Editing a nanobody against a DUF2199 domain-containing protein

The target, a DUF2199 domain-containing protein from Xanthomonadaceae: MKAAMSGETMLPCSCCGELVALSDMEYSFTFPDAYHALDNAARCAPDTFCDANFCAIGGGQLFVRGVIPLPVEGGGDYCIGAWVELVEHDWRLARMMWDEPGNDRVPEFAGTLANHIPRVYEFSTLGLELRVQLHDDTRPTFRLLDSGHPLEDEQRQGITPHRAAFFTGLPDLD

The starting nanobody: DVQLVESGGGLVQPGGSLRLSCAASESSFSTRSMAWYRQGPGEQRELVAVIYARGRTDYADSVKGRFTISRDNAKNMVYLLMSNLRPEDTAVYYCNRGRSGPWGQGTQVTVSS

A model of the two together, with the target as the first chain:
Amino acid sequence: MKAAMSGETMLPCSCCGELVALSDMEYSFTFPDAYHALDNAARCAPDTFCDANFCAIGGGQLFVRGVIPLPVEGGGDYCIGAWVELVEHDWRLARMMWDEPGNDRVPEFAGTLANHIPRVYEFSTLGLELRVQLHDDTRPTFRLLDSGHPLEDEQRQGITPHRAAFFTGLPDLD
Amino acid sequence: DVQLVESGGGLVQPGGSLRLSCAASESSFSTRSMAWYRQGPGEQRELVAVIYARGRTDYADSVKGRFTISRDNAKNMVYLLMSNLRPEDTAVYYCNRGRSGPWGQGTQVTVSS
């Protein structure tokens, strides 16, 4: 065996009483679902683009990338990388502020989750209502509003290390 | 300070239909999602259907194609149209914004031949 395991943290899990190995790997989406669904011609259309942090489709749908932090027992967060749709005013403000100081003082934006997490939940995560907080030196964070969806329950209550390891093992959609 | 009043339940034969209503007193009703839950005898309350502020809907697998959630924001009303009812749909039905109370009294739906 030539590869050493790296980036693993051992945490005790209250669900089973065992130490669980967690990698640093993040479950994340490369694109908003609406952009992922476009063929190559549509992706090349005027006013359509997707870079590492921002996406626009035909000038009508506007997205920002960030993370949904899920608190983990024992400390720290497991972050799901995802995209959120914003109204134009807030999207433009996020772009203008991206490389400027003071993002922590920008009031939260309203947004909706732009990714469906497959095979985890009975109800789709697409369209979940949330708030976006900008930060100066890290990605925006997304806080789900209580809509009865279990993802919000997990964000509010926290997850076990075993649950965090489960998310690490999910296949990327992109 | 939120009041939720469910109505429209009753006794119905299998295959029948009912329309449940939910009146909400909160003035911010139109800016948030609303949902129907149900609780059968000895069971935990479960999410049945959700309607988001922007109008998108979603349903539990057990009711897809049979139930339709809708809202009237001008009247602060949420509805659940239940069609092709089955005995397993027997429950007390509640509306709420999320899982955090307060809960109304609910409305009983009984599907029995």

Residues are numbered sequentially along each chain, not by an antibody scheme. All structures and binding effects here are model predictions, and experiments might disagree.

The site comprised a target loop from Glu122 to Leu126, the following strand from Gly127 to Glu129, and another loop from Leu145 to His149. The binder's CDR2 and neighboring framework covered the first loop, CDR1 reached Glu129 and Leu145, and CDR3 met Asp146 and Gly148. Each round was compared with the reference, the best design so far.

Round 1 tried Ser100Leu in CDR3, and the modeled complex suggested much looser binding. Ser100 had hydrogen-bonded to target Asp146 through both backbone and side chain, whereas the variant had no reliable pose. Leucine probably put nonpolar bulk where a carboxylate needed a hydroxyl partner.

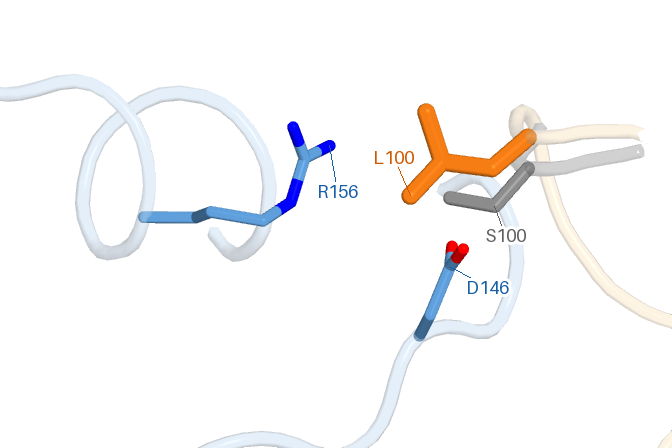
Ser100Leu, overlaid on the reference pose near target Asp146 and Arg156, with the old side chain gray, the new one orange and target residues blue, as in all close-ups. The close-ups each come from a single predicted structure, whose polar contacts are dashed; some don't hold up in repeat predictions, and the text doesn't count them.

Round 2 combined Ala53Lys in CDR2 with Arg97His in CDR3. This variant was predicted to be a far weaker binder than the reference. Ala53 had only grazed target Glu129, and Arg97 had brushed Asp146 and Ser147. The model could not place the variant confidently, and such faint contacts did not reveal which edit mattered.

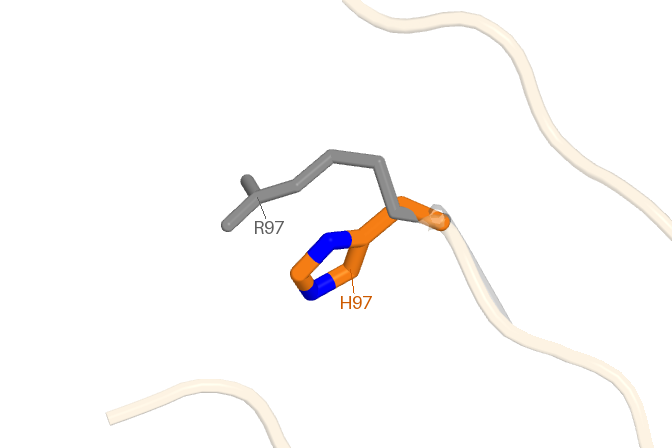
Arg97His, overlaid on the reference pose, with no target residue close enough to draw.

Round 3 introduced Ser33Ala in CDR1, and the binder became much weaker in the model. Ser33 had bonded to target Glu129 through its backbone, which alanine shares, yet no dependable pose remained. The hydroxyl may have supported the local geometry, though the starting contacts did not show how.

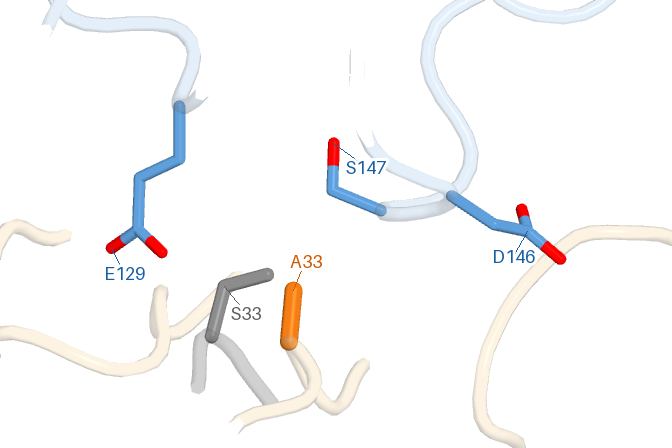
Ser33Ala, with target Glu129, Asp146 and Ser147.

For round 4, Ser33Gly with Arg54His in CDR2, the call was that predicted binding fell sharply. Glycine again removed the hydroxyl beside target Glu129, while histidine replaced an arginine that lightly touched target Glu85 and Thr112. The pose became uncertain. Given round 3, the edit at position 33 may have been enough.

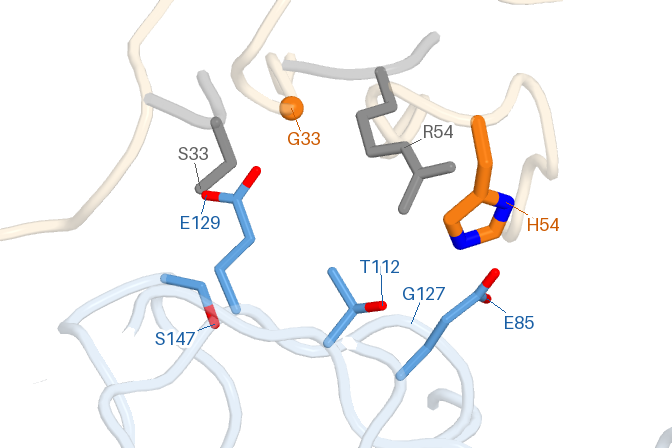
Arg54His and Ser33Gly, with target Glu85, Thr112, Gly127, Glu129 and Ser147.

Carrying Asp58Arg in CDR2 and Ser100Glu, the round 5 binder was expected to be far weaker than the reference. Asp58 had rested on target Phe123 and hydrogen-bonded to the backbone of Ser124. No trustworthy pose emerged. Arginine reversed that charge, and glutamate brought a negative charge toward target Asp146, so either could have been responsible.

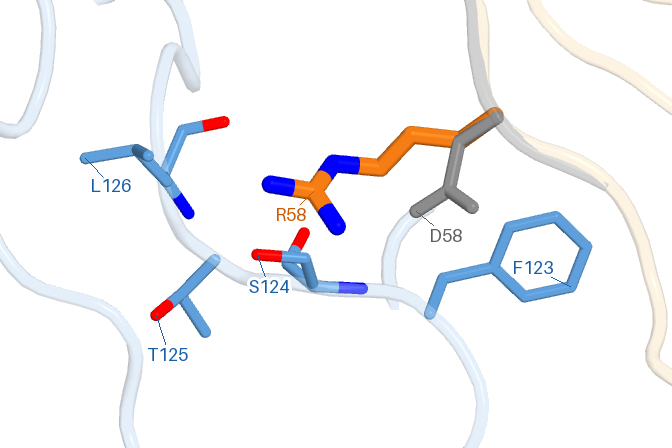
Asp58Arg, overlaid on the reference pose near target Phe123, Ser124, Thr125 and Leu126.

Round 6 tested Ser33Thr, which the model suggested loosened binding greatly. Threonine kept a hydroxyl, but the variant had no settled position against target Glu129. Together with alanine and glycine, this implied that the spot needed both serine's hydroxyl and its small, unbranched shape.

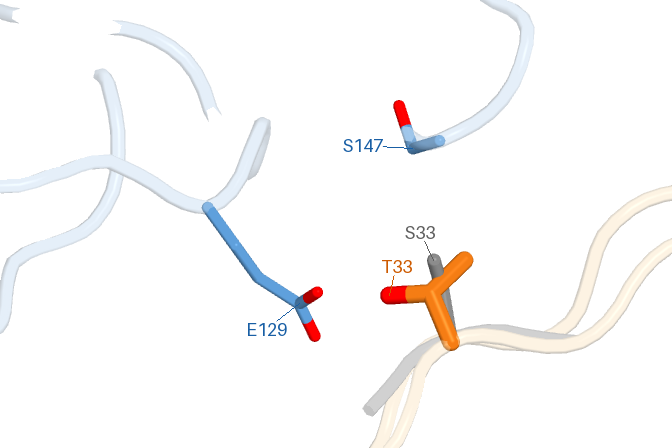
Ser33Thr, overlaid on the reference pose near target Glu129 and Ser147.

The round 7 variant, Arg54Leu with Asp58Phe, was a much weaker binder by prediction. Both edits traded charge for hydrophobic bulk, and the complex could not be modeled with confidence. Phenylalanine might have packed against target Phe123, but it could not reproduce aspartate's hydrogen bond to Ser124. Neither edit was tested alone.

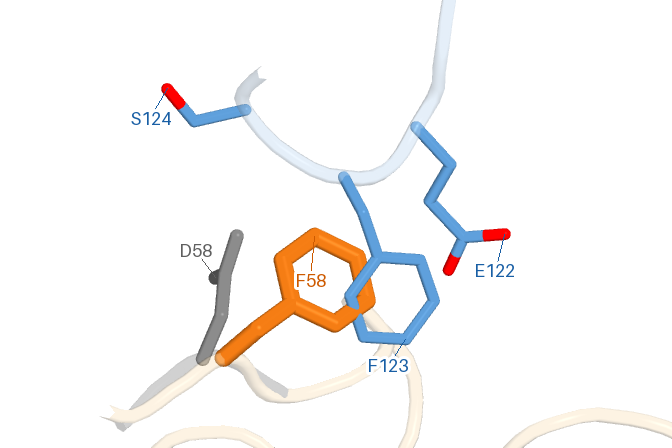
Asp58Phe, overlaid on the reference pose near target Glu122, Phe123 and Ser124.

Once round 8 introduced Ala53Arg and Arg56Ser in CDR2, computed binding weakened severely. Arg56 had lain against target Leu126 and hydrogen-bonded to its backbone; the variant gave no credible pose. Serine may have been too short to cover that leucine, or arginine too large at position 53, despite the opposite charge of target Glu129.

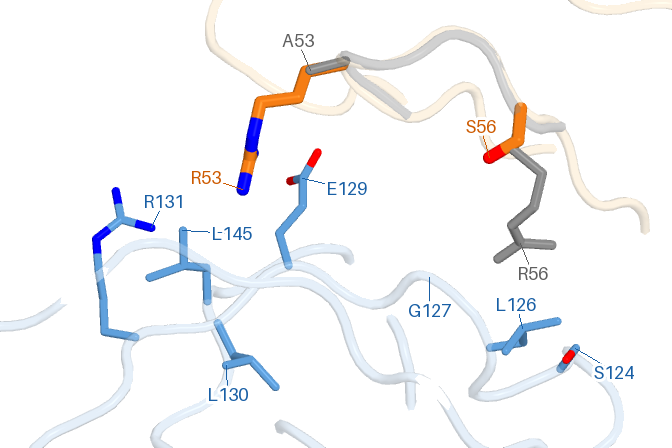
Arg56Ser and Ala53Arg, overlaid on the reference pose near target Ser124, Leu126, Gly127, Glu129 and Arg131.

For round 9, Ser28Asp in CDR1 with Ala53Ser, predicted binding went up. Position 28 had no persistent target contact before or after, and Ser53 only skimmed target Glu129, as alanine had. The contacts did not explain the gain, and neither edit could be credited alone. Both entered the new reference.

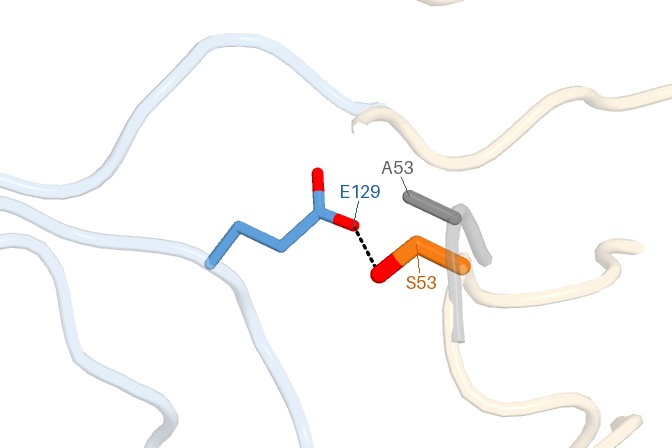
Ala53Ser, with target Glu129.

Carrying Arg99Lys in CDR3, the round 10 binder was predicted to bind about as well as the reference. Lysine kept the backbone hydrogen bond to target Asp146, the packing on Gly148 and the salt bridge with Asp153, losing only a hydrogen bond to the Gly148 backbone. That bond seemed dispensable. The reference kept Arg99.

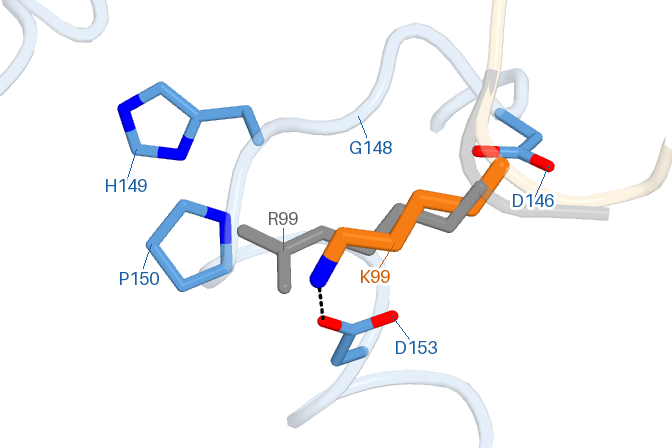
Arg99Lys, with target Asp146, Gly148, His149, Pro150 and Asp153.

Round 11 made Gly98Leu in CDR3, and the model pointed to far looser binding. Gly98 had lightly touched target Asp146, Ser147 and Gly148, and with leucine the placement became unreliable. The side chain may have crowded that loop, or CDR3 may have needed a backbone shape that favors glycine.

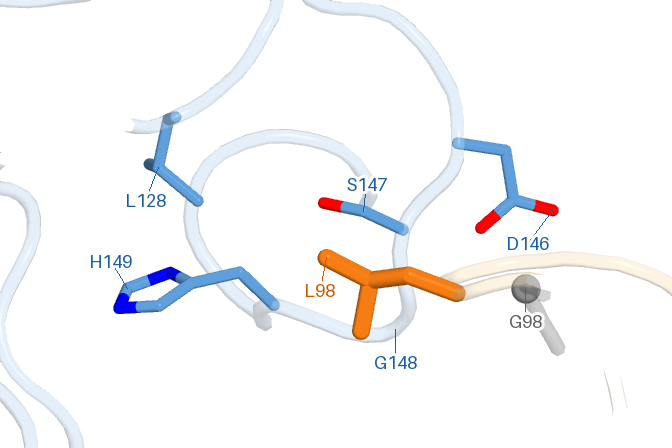
Gly98Leu, overlaid on the reference pose near target Leu128, Asp146, Ser147, Gly148 and His149.

The round 12 variant, Tyr59Phe in CDR2 with Ser100Gly, was computed to bind far more weakly. Tyr59 had made only glancing contact with target Phe123. The variant had no clear pose. Glycine, like leucine and glutamate before it, lacked the hydroxyl that bonded to target Asp146, a plausible cause, though Tyr59Phe could have contributed.

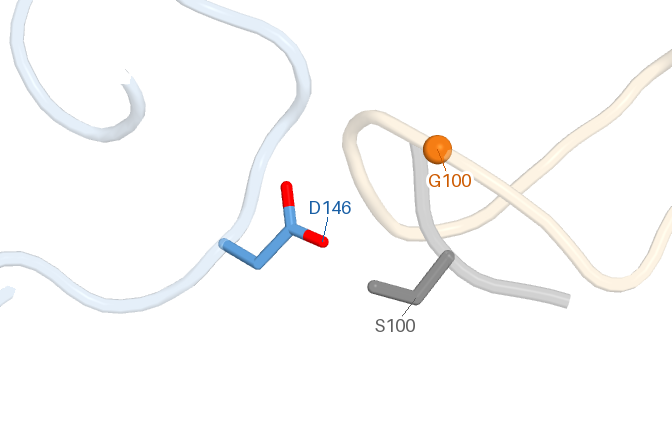
Ser100Gly, overlaid on the reference pose near target Asp146.

Once round 13 introduced Tyr52Arg in CDR2, the modeled binder became tighter. Tyrosine had packed against target Gly127 and Leu128, while arginine retained only Gly127. Nearby, binder Ser53 gained packing and a backbone hydrogen bond with target Glu129, and binder Arg54 settled against target Thr112. Binder Arg32 lost its salt bridge with Glu129, and binder Arg56 its bond to the Leu126 backbone. The flexible, positive side chain may have let CDR2 sit better along this acidic stretch. Tyr52Arg was carried forward.

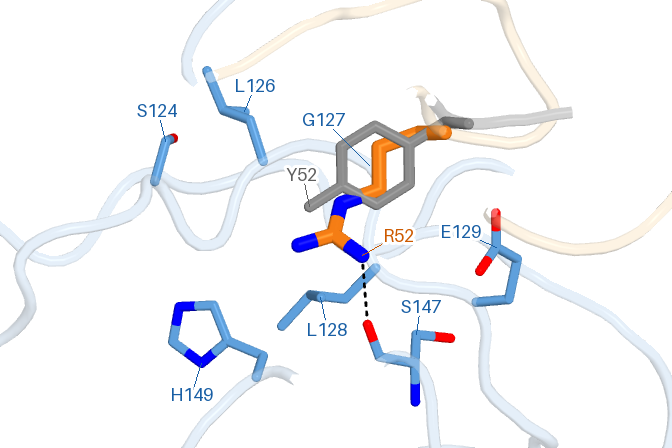
Tyr52Arg, with target Ser124, Leu126, Gly127, Leu128, Glu129, Ser147 and His149.

For round 14, Val50Trp in CDR2, predicted binding was steeply down. Valine had packed on target Phe123. Tryptophan also reached Leu128, Ser147 and His149 and hydrogen-bonded to the Ser147 backbone, while binder Arg52 gained bonds to the backbones of target Ser124 and Leu126. However, framework Ala60 and Asp61 lost their packing on target Phe123 and Glu122. The large ring may have levered the framework away, so added contacts did not mean a better fit.

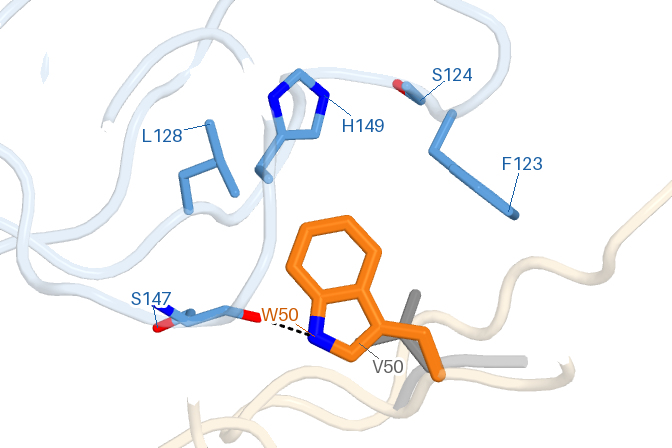
Val50Trp, with target Phe123, Ser124, Leu128, Ser147 and His149.

Carrying Arg56Ile, the round 15 binder was expected to be stronger than the reference. Arg56, its hydrogen bond gone since round 13, had merely packed on target Leu126, and isoleucine did the same. A branched hydrophobic side chain probably suited that job better, while offering more cover than the serine of round 8. This variant became the reference.

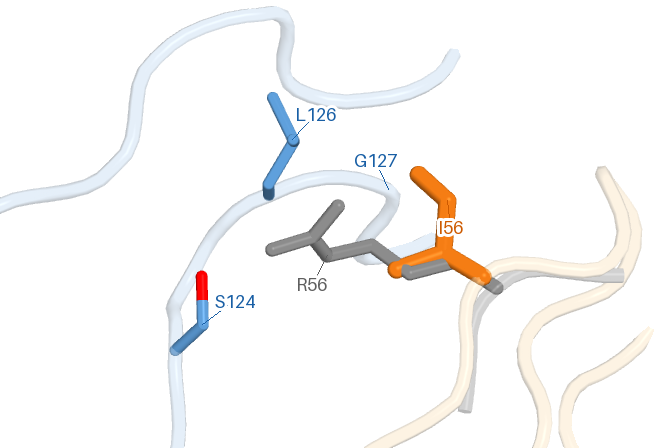
Arg56Ile, with target Ser124, Leu126 and Gly127.

The best design carried Ser28Asp, Tyr52Arg, Ala53Ser and Arg56Ile, and was predicted to bind far better than the start, with a confidently modeled interface.

Its sequence: DVQLVESGGGLVQPGGSLRLSCAASESDFSTRSMAWYRQGPGEQRELVAVIRSRGITDYADSVKGRFTISRDNAKNMVYLLMSNLRPEDTAVYYCNRGRSGPWGQGTQVTVSS

In this model, the side chains of binder Ser33 and Ser53 both hydrogen-bonded to target Glu129. Binder Arg54 formed a salt bridge with target Glu85, and binder Arg52 touched both Gly127 and Leu128. Binder Arg99 kept only its backbone bond to Asp146.

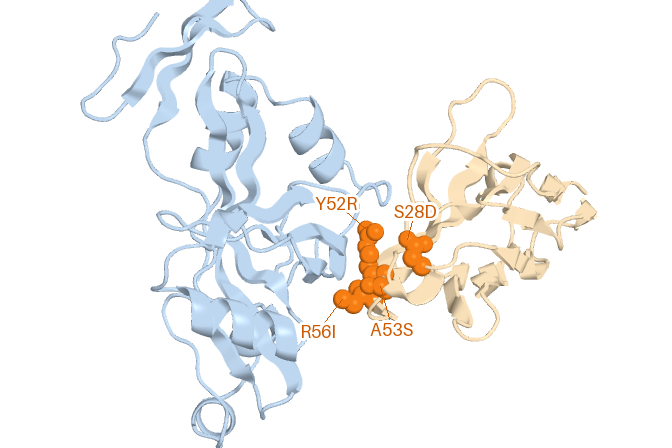
The whole final complex, with the target pale blue, the binder pale orange and side chains that differ from the start as orange spheres.

The predictions favored small hydroxyl side chains facing this target's carboxylates: binder Ser33 at Glu129 and Ser100 at Asp146, with Ser53 also at Glu129, although that edit was never isolated. They favored compact Val50 on target Phe123, alongside framework Leu47 and Ala60, and hydrophobic Ile56 on target Leu126. Arginine was preferred to tyrosine at position 52, while position 99 accepted arginine or lysine. Binder Arg54 and Asp58 made polar contacts that appeared worth keeping, but were only changed in paired edits. The predictions argued against replacing Ser33 or Ser100, against bulk at positions 50 and 98, and, less certainly, against long basic side chains at position 53.